# Changing a minibinder against Octopus ADP-ribosylation factor 5

The target is ADP-ribosylation factor 5 isoform X1 from Octopus.

Target sequence: MGVPLSCRGGSGGHLLGGPSKVLMVGPTKAGKTHLLYSWLLGQQAVVSTHPTLEFNVEKIITRDGRIFLVWDISGCERFRPKRRHFLEGTQAIVFVIDSAKPLQLKLAKLDLWEILQENELKLCPLLVIANKQDSKESLPVENVSDEMGLSNIQDRMWSIIAISALETEGVDKALRELCRLLDEHRASMP

Starting binder: MTAEELEEEQDELEKFLYRDFMRKAHASKGQAEFNRYKQEWFSKLIALRARYEVLIAEARRAEQ

Backbone model:
Amino acid sequence: MGVPLSCRGGSGGHLLGGPSKVLMVGPTKAGKTHLLYSWLLGQQAVVSTHPTLEFNVEKIITRDGRIFLVWDISGCERFRPKRRHFLEGTQAIVFVIDSAKPLQLKLAKLDLWEILQENELKLCPLLVIANKQDSKESLPVENVSDEMGLSNIQDRMWSIIAISALETEGVDKALRELCRLLDEHRASMP
Amino acid sequence: MTAEELEEEQDELEKFLYRDFMRKAHASKGQAEFNRYKQEWFSKLIALRARYEVLIAEARRAEQ
């Protein structure tokens, strides 16, 4: 368990109100659903998005009592006109990438940059998770960042980490970084 | 109703269901209650989408 999000560093040490909504997106088979259910169940649970609805939502409660509503959305839902209301109130974006499939990074980049243009998501901090670092074929995190064009992001806070979602340490690191990014983002707002 | 009007009606109903679920999810006490509210919402949403798929297809055929 990482540093609690409810303890704002130099700005104060009180709990934030109600659940924080998080959008989890990224290519199919990058490990989004596995990561989500590892956070929920604490171990290697594998659950797909709902086959008919093509999304899922889970309530994650950290050991420090911080609450997230994490939305695991496949591509079909967010591209439907007039149905983008599922994006309302999103406070952070988690984009999960398969680091072991470098040929797919160009498509992932296009998907990410389209998501960053959504009006409902304009100011949300971005966490990029370069997953599957246990693979010998995985790209170093710096190469993933370069290929995704992350240094060109100027309108929000962002961070990238390299993990293996098969490992408890990686799962915990991802949650800690999400918490840190949210706290830093909120501390920077007027 | 036209296909466009049906799509707008569906969108408003989905917004209502979503906002109702979010209120309940926010207030839920533990995972069992959250999961119950989620399954109720999923069931309603699946039924709504299946109904409007048929209605919209019929309206589009009538508009040709």

All structures and binding effects described here were predicted by computer, not measured in a laboratory.

## 1. K15M

The starting binder served as the first template, the design to be changed and compared against. Its K15, in helix 1, rested against target H85. For the complex, K15M was predicted to be an affinity-neutral change and was not kept. Methionine made the same contact, which probably needed no positive charge.

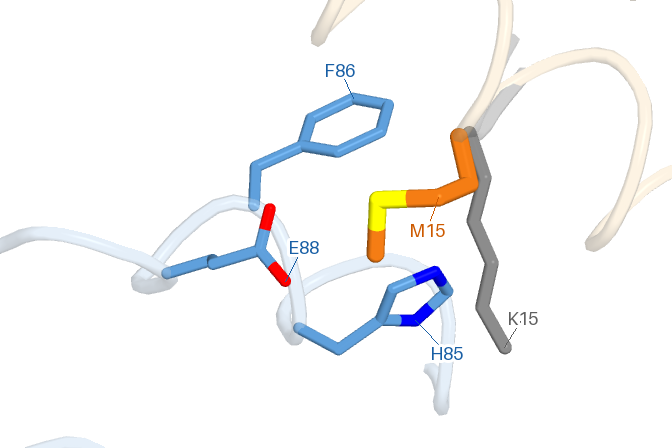
K15M near target H85, F86 and E88, with the old side chain gray, the new one orange and target residues blue. Here and below, any dashes link polar atoms that lie close in one sampled model; the description keeps to bonds found in a majority of the models.

## 2. W41Y

Binder W41, in helix 2, lay against target F55, W71 and F86. The W41Y variant performed better in the predictions and became the template. Tyrosine retained only F55, while binder M22 gained target K21 and binder F42 gained target V57. The smaller ring may have let its neighbors settle closer.

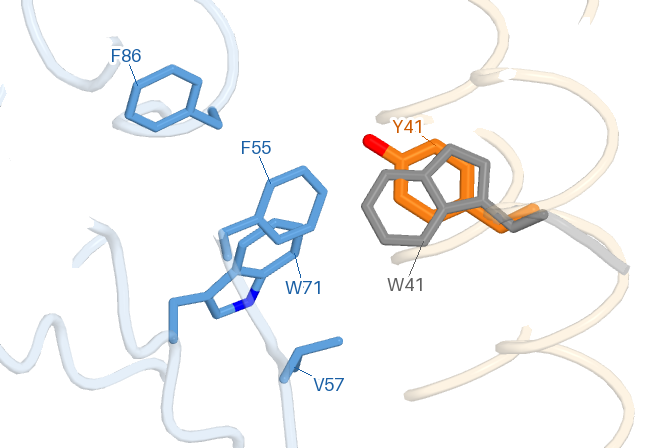
W41Y with target F55, V57, W71 and F86.

## 3. H26Y, F42H, I46P and R49K

Binder H26 touched target P19. In helix 2, F42 met target H50, L53, F55 and V57, I46 met T52 and L53, and R49 met L53 and R83. With all four changed, predicted binding worsened, and the template stayed. Binder H42 and P46 reached only target L53. Proline may have strained the helix, but no change was isolated.

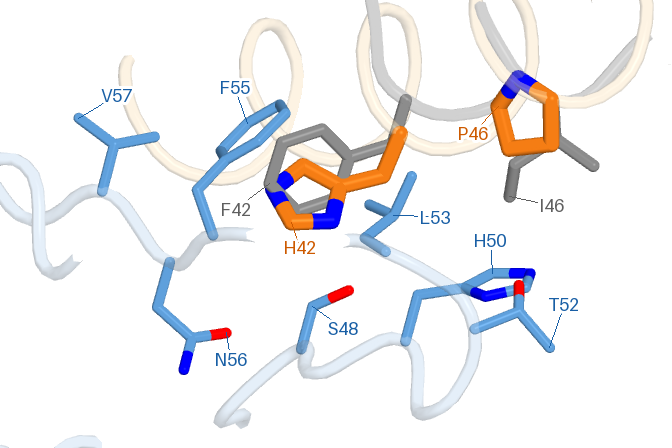
F42H and I46P beside target H50, T52, L53, F55 and V57.

## 4. F42H

Here only binder F42, the ring against target H50, L53, F55 and V57, was replaced. F42H was predicted to enhance affinity and entered the template. Histidine kept target L53 and F55, and binder Y41 gained target W71. A smaller, more polar ring perhaps suited this edge of the hydrophobic patch. Variant 3's loss therefore probably involved its other changes.

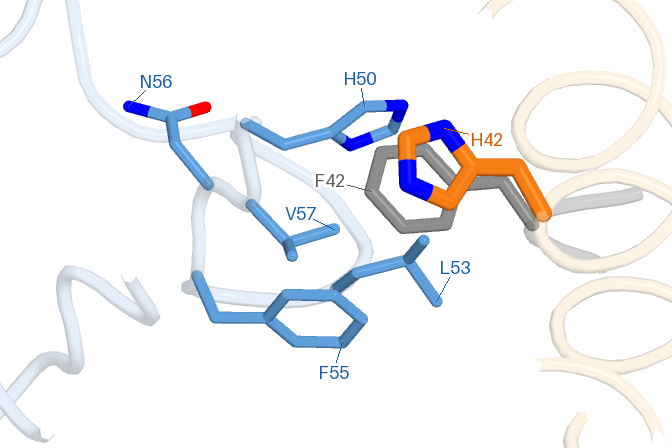
F42H with target H50, L53, F55 and V57.

## 5. E14R, M22S, F34E and R49H

Binder E14 touched target H85, and binder R49 lay near target R83. Binder M22 covered target K21, L69 and W71, while binder F34 covered target V57, E58, K59 and L69. This variant performed far worse than the template in the predictions and was dropped. It could not be placed reliably on the target. Making two hydrophobic side chains polar was a plausible cause.

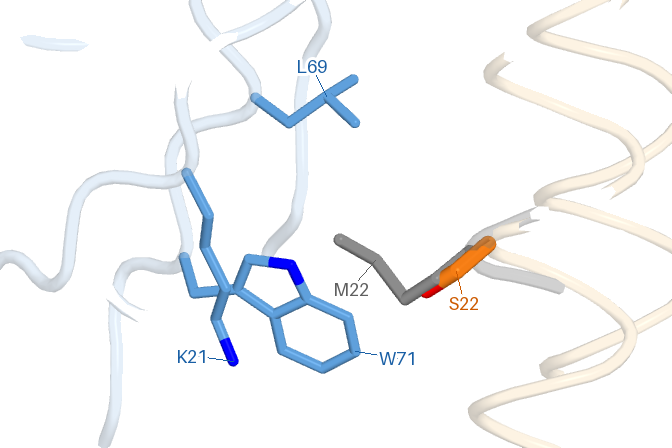
M22S, laid onto the earlier design's pose, with target K21, L69 and W71.

## 6. E4P, Y18F, A25L and F34R

Binder E4 had no lasting contact. Binder Y18 hydrogen-bonded to target K21 and the E88 backbone amid W71, H85 and F86, while binder A25 and F34 both met target K59 and L69. Modelled binding worsened sharply, and the changes were discarded. No dependable binding arrangement emerged. Losing the tyrosine hydroxyl, crowding position 25 or charging position 34 could each have contributed.

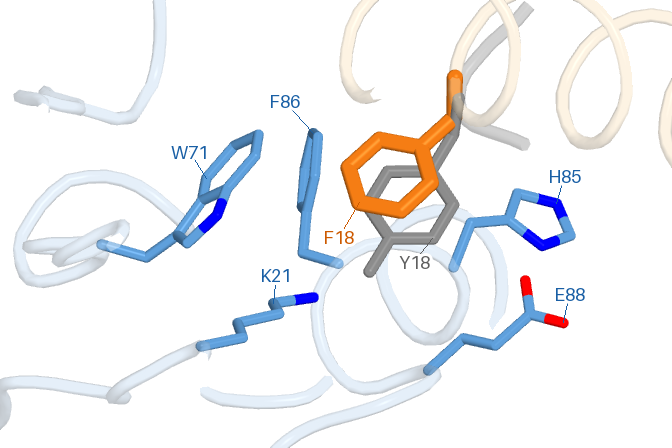
Y18F with target K21, W71, H85, F86 and E88.

## 7. H26T

Binder H26, late in helix 1, touched the target loop at G18 and P19. H26T was computed to be affinity-neutral and was not adopted. Threonine still reached target P19, suggesting that the ring added little.

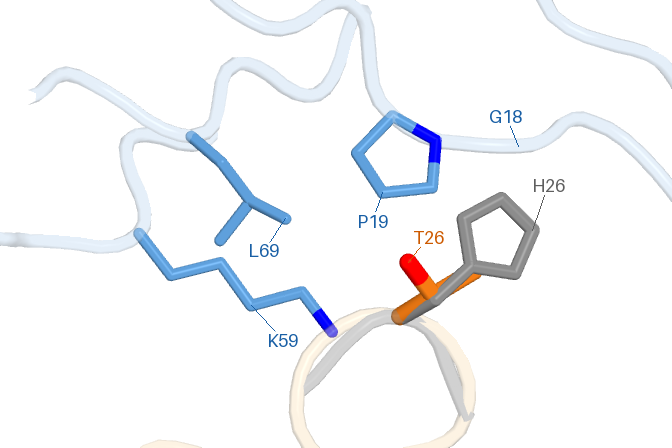
H26T near target G18 and P19.

## 8. E4A

Binder E4, early in helix 1, had no persistent partner on the target. The E4A variant was predicted to perform on par with the template, which stayed. Alanine made no lasting contact either, as expected outside the interface.

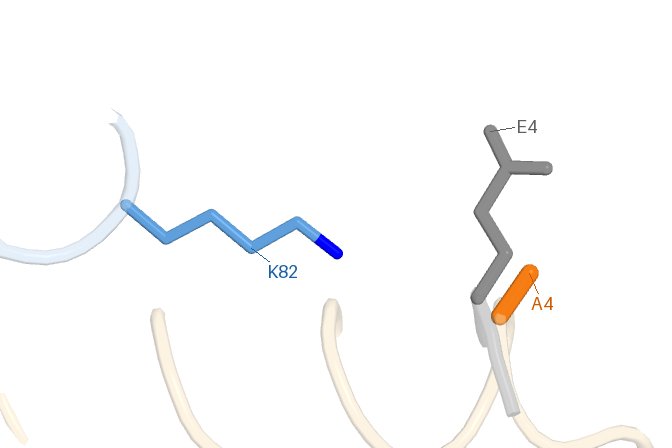
E4A and target K82.

## 9. K15M

Binder K15, still against target H85, was changed to methionine again, now alongside Y41 and H42. Predicted binding held, and lysine remained. Methionine again simply took over the contact.

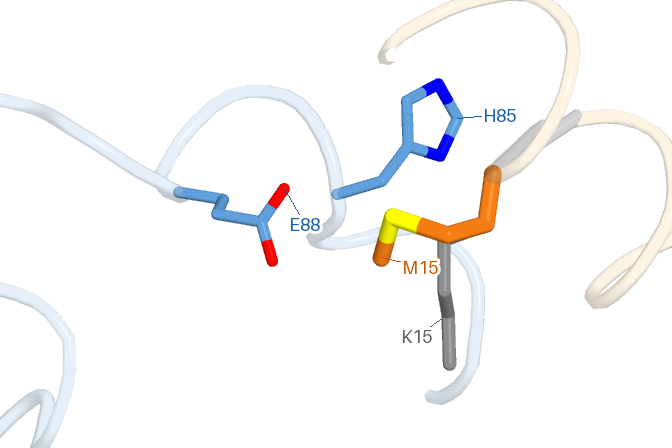
K15M with target H85 and E88.

## 10. K15R

The same lysine beside target H85 next became arginine. For the modelled complex, K15R was an affinity-neutral change and was set aside. Arginine also touched H85. Any of these long side chains apparently offered enough surface.

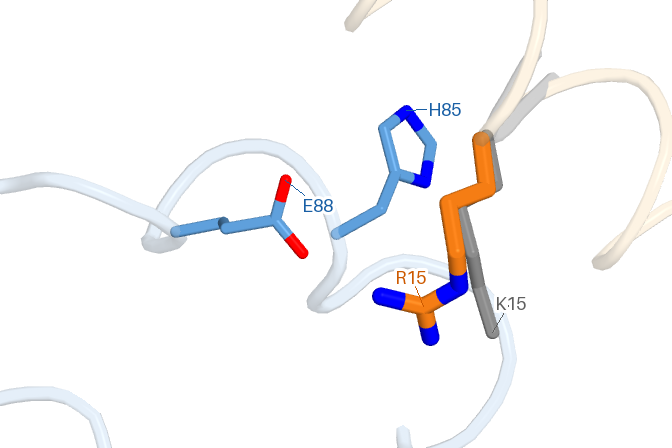
K15R with target H85 and E88.

## 11. Q31A

Binder Q31, early in helix 2, hydrogen-bonded to the backbone of target K59. Q31A performed on par with the template in the predictions and was not retained. Alanine lost the bond, while binder D11 and E14 gained hydrogen bonds to target H85. The original bond was either worth little or compensated for.

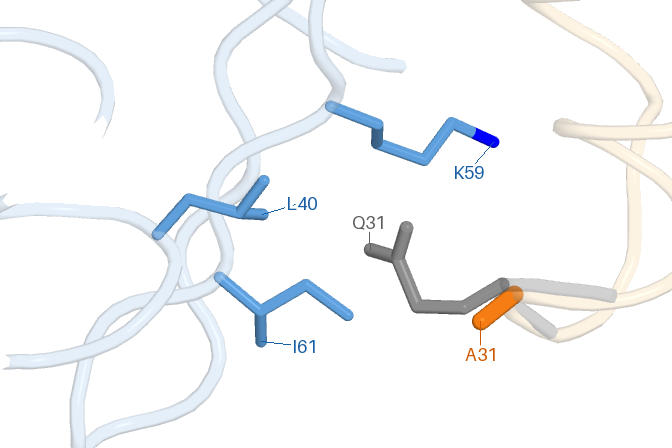
Q31A near target L40, K59 and I61.

## 12. Y41D

Binder Y41 lay against the rings of target F55 and W71. With Y41D, predicted binding worsened, so tyrosine stayed. Aspartate made no stable contact, probably being too short and too polar for this aromatic surface.

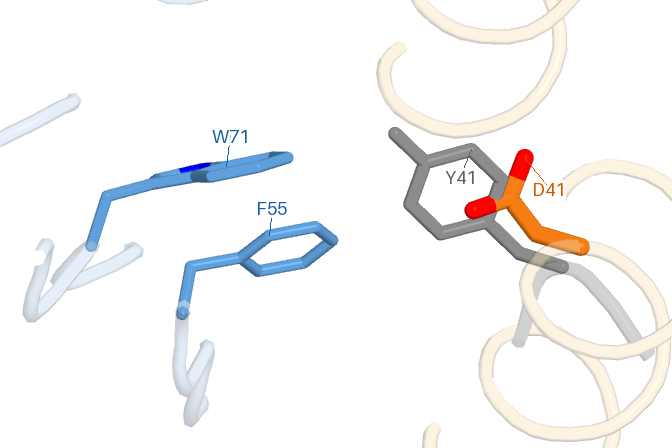
Y41D with target F55 and W71.

## 13. E14F, K15M, H26T and N35Q

Binder E14 and K15 both touched target H85, binder H26 met target G18 and P19, and binder N35 only grazed target E58. Together, the changes were predicted to enhance affinity, and this variant became the template.

Binder F14 spread across target R80, P81 and H85, and binder M15 added target E88. Binder Q35 hydrogen-bonded to target E58 and the V46 backbone, while binder D11 gained a salt bridge to target R84. Since K15M and H26T had each been neutral alone, E14F and N35Q were the likelier contributors, though neither was isolated.

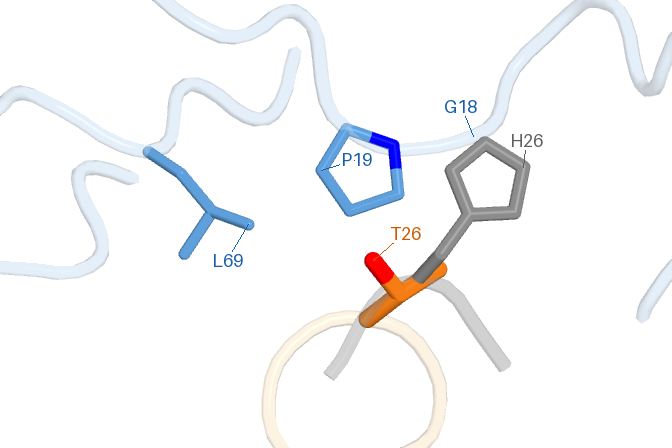
H26T with target G18, P19 and L69.

## 14. F14E, T26Q, Q35N and H42F

Binder F14 covered target R80, P81 and H85, T26 touched target P19, Q35 bonded to target V46 and E58, and H42 met target H50, L53 and F55. The variant performed worse than the template in the predictions and was dropped. Binder E14 kept only target H85, and binder N35 lost both hydrogen bonds. Three changes restored starting residues, probably undoing earlier gains.

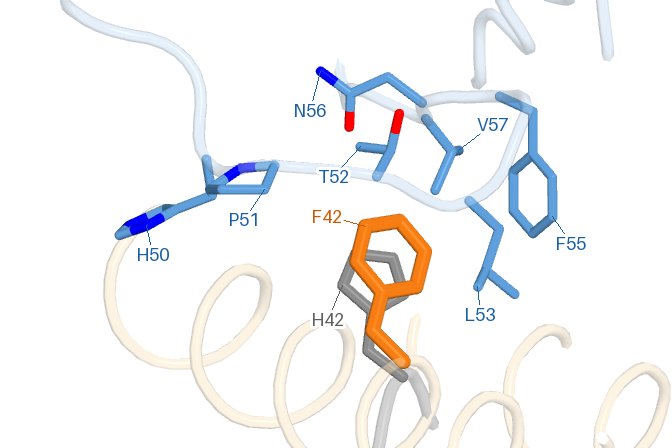
H42F with target H50, L53, F55 and V57.

## 15. F14L

This time binder F14, spanning target R80, P81 and H85, was changed alone. Computed binding worsened, and phenylalanine stayed. Leucine reached only H85, and the salt bridge from binder D11 to target R84 disappeared. Hydrophobicity alone seemed insufficient without the ring's breadth and reach.

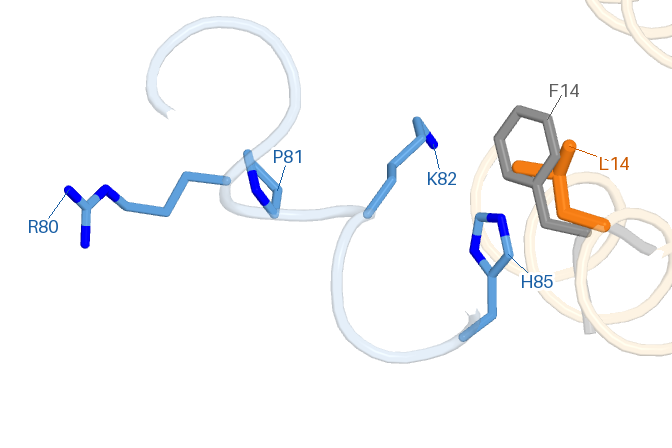
F14L with target R80, P81 and H85.

## 16. F21W, F34Y, Y41F and L45E

Binder F21 touched target V57 and W71, and binder F34 spanned target V57 to K59 and L69. Binder Y41 met target F55 and W71, and binder L45 met target L53, F55 and P81. The combination was predicted to reduce affinity greatly and was discarded. The binder shifted on the target, with Y34 losing target L69 and F41 only brushing target L53. Extra bulk and a new charge in the hydrophobic face may have displaced it, but individual effects could not be separated.

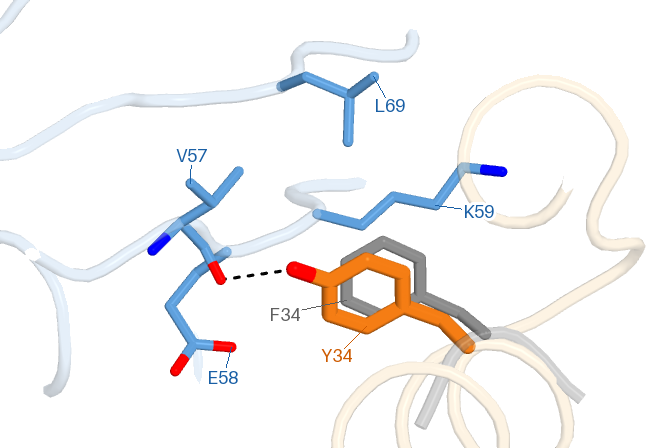
F34Y with target V57, E58, K59 and L69.

## 17. Q35E

Binder Q35 hydrogen-bonded to target E58 and the V46 backbone. The Q35E variant was predicted to perform on par with the template, which was retained. Glutamate lost both bonds and sat near the like-charged E58. The contacts did not explain this tolerance, which suggested that those bonds mattered little.

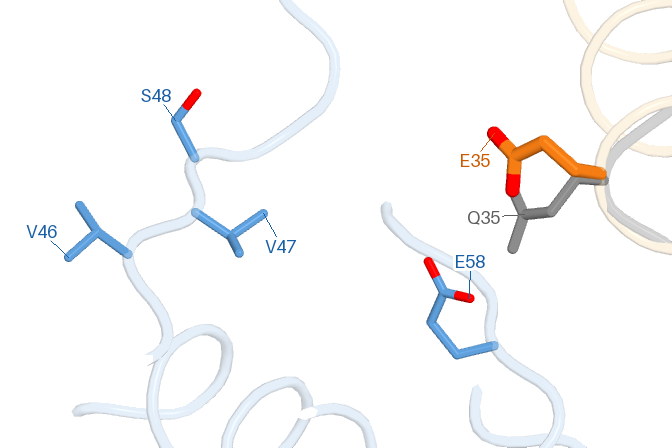
Q35E near target V46, V47, S48 and E58.

## 18. F34L

Binder F34 lay across the target's strands at V57, E58, K59 and L69. With F34L, predicted binding worsened greatly, and the template stayed. Leucine kept target E58 and K59 but lost V57 and L69. Phenylalanine probably filled this site in a way that a smaller, branched side chain could not.

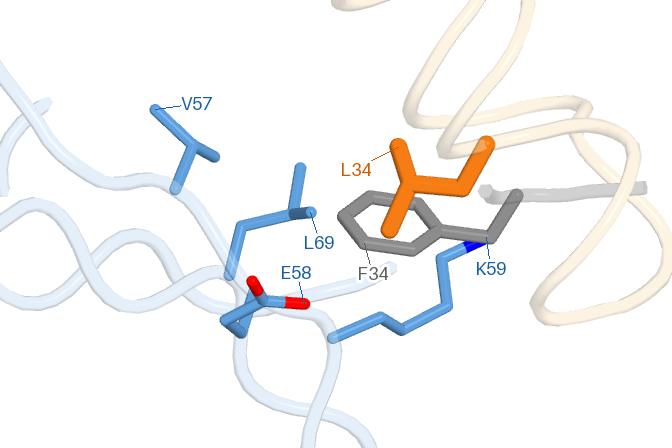
F34L with target V57, E58, K59 and L69.

## The resulting binder

The best design was variant 13, carrying E14F, K15M, H26T, N35Q, W41Y and F42H. It was predicted to bind far better than the starting binder, with a confidently modelled interface.

Final binder: MTAEELEEEQDELFMFLYRDFMRKATASKGQAEFQRYKQEYHSKLIALRARYEVLIAEARRAEQ

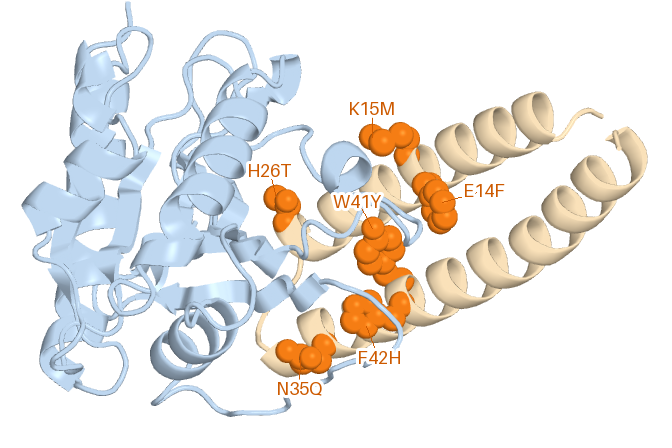
The final complex, with the target pale blue, the binder pale orange and side chains that differ from the start as orange spheres.

## What the predictions favored

The predictions favored aromatic side chains fitted to each site. Binder position 34 needed phenylalanine against target V57 and L69: every variant replacing it fared far worse, even with leucine as the only change. At binder position 14, phenylalanine over target R80, P81 and H85 beat leucine. Bigger was not always better, as tyrosine beat tryptophan at 41, beside target F55 and W71, and histidine beat phenylalanine at 42, beside target L53 and F55.

Binder Y18, F21, M22, A25 and L45 completed the contact face, with Y18 also hydrogen-bonding to target K21 and E88. They were changed only in groups, all predicted to bind far worse, so keeping them was the cautious choice. Binder positions 4, 15, 26, 31 and 35 tolerated the single changes tried.

The predictions argued against shrinking the rings at 14 and 34 and against charge in the hydrophobic face, most directly aspartate at 41. With less certainty, they also disfavored proline within helix 2.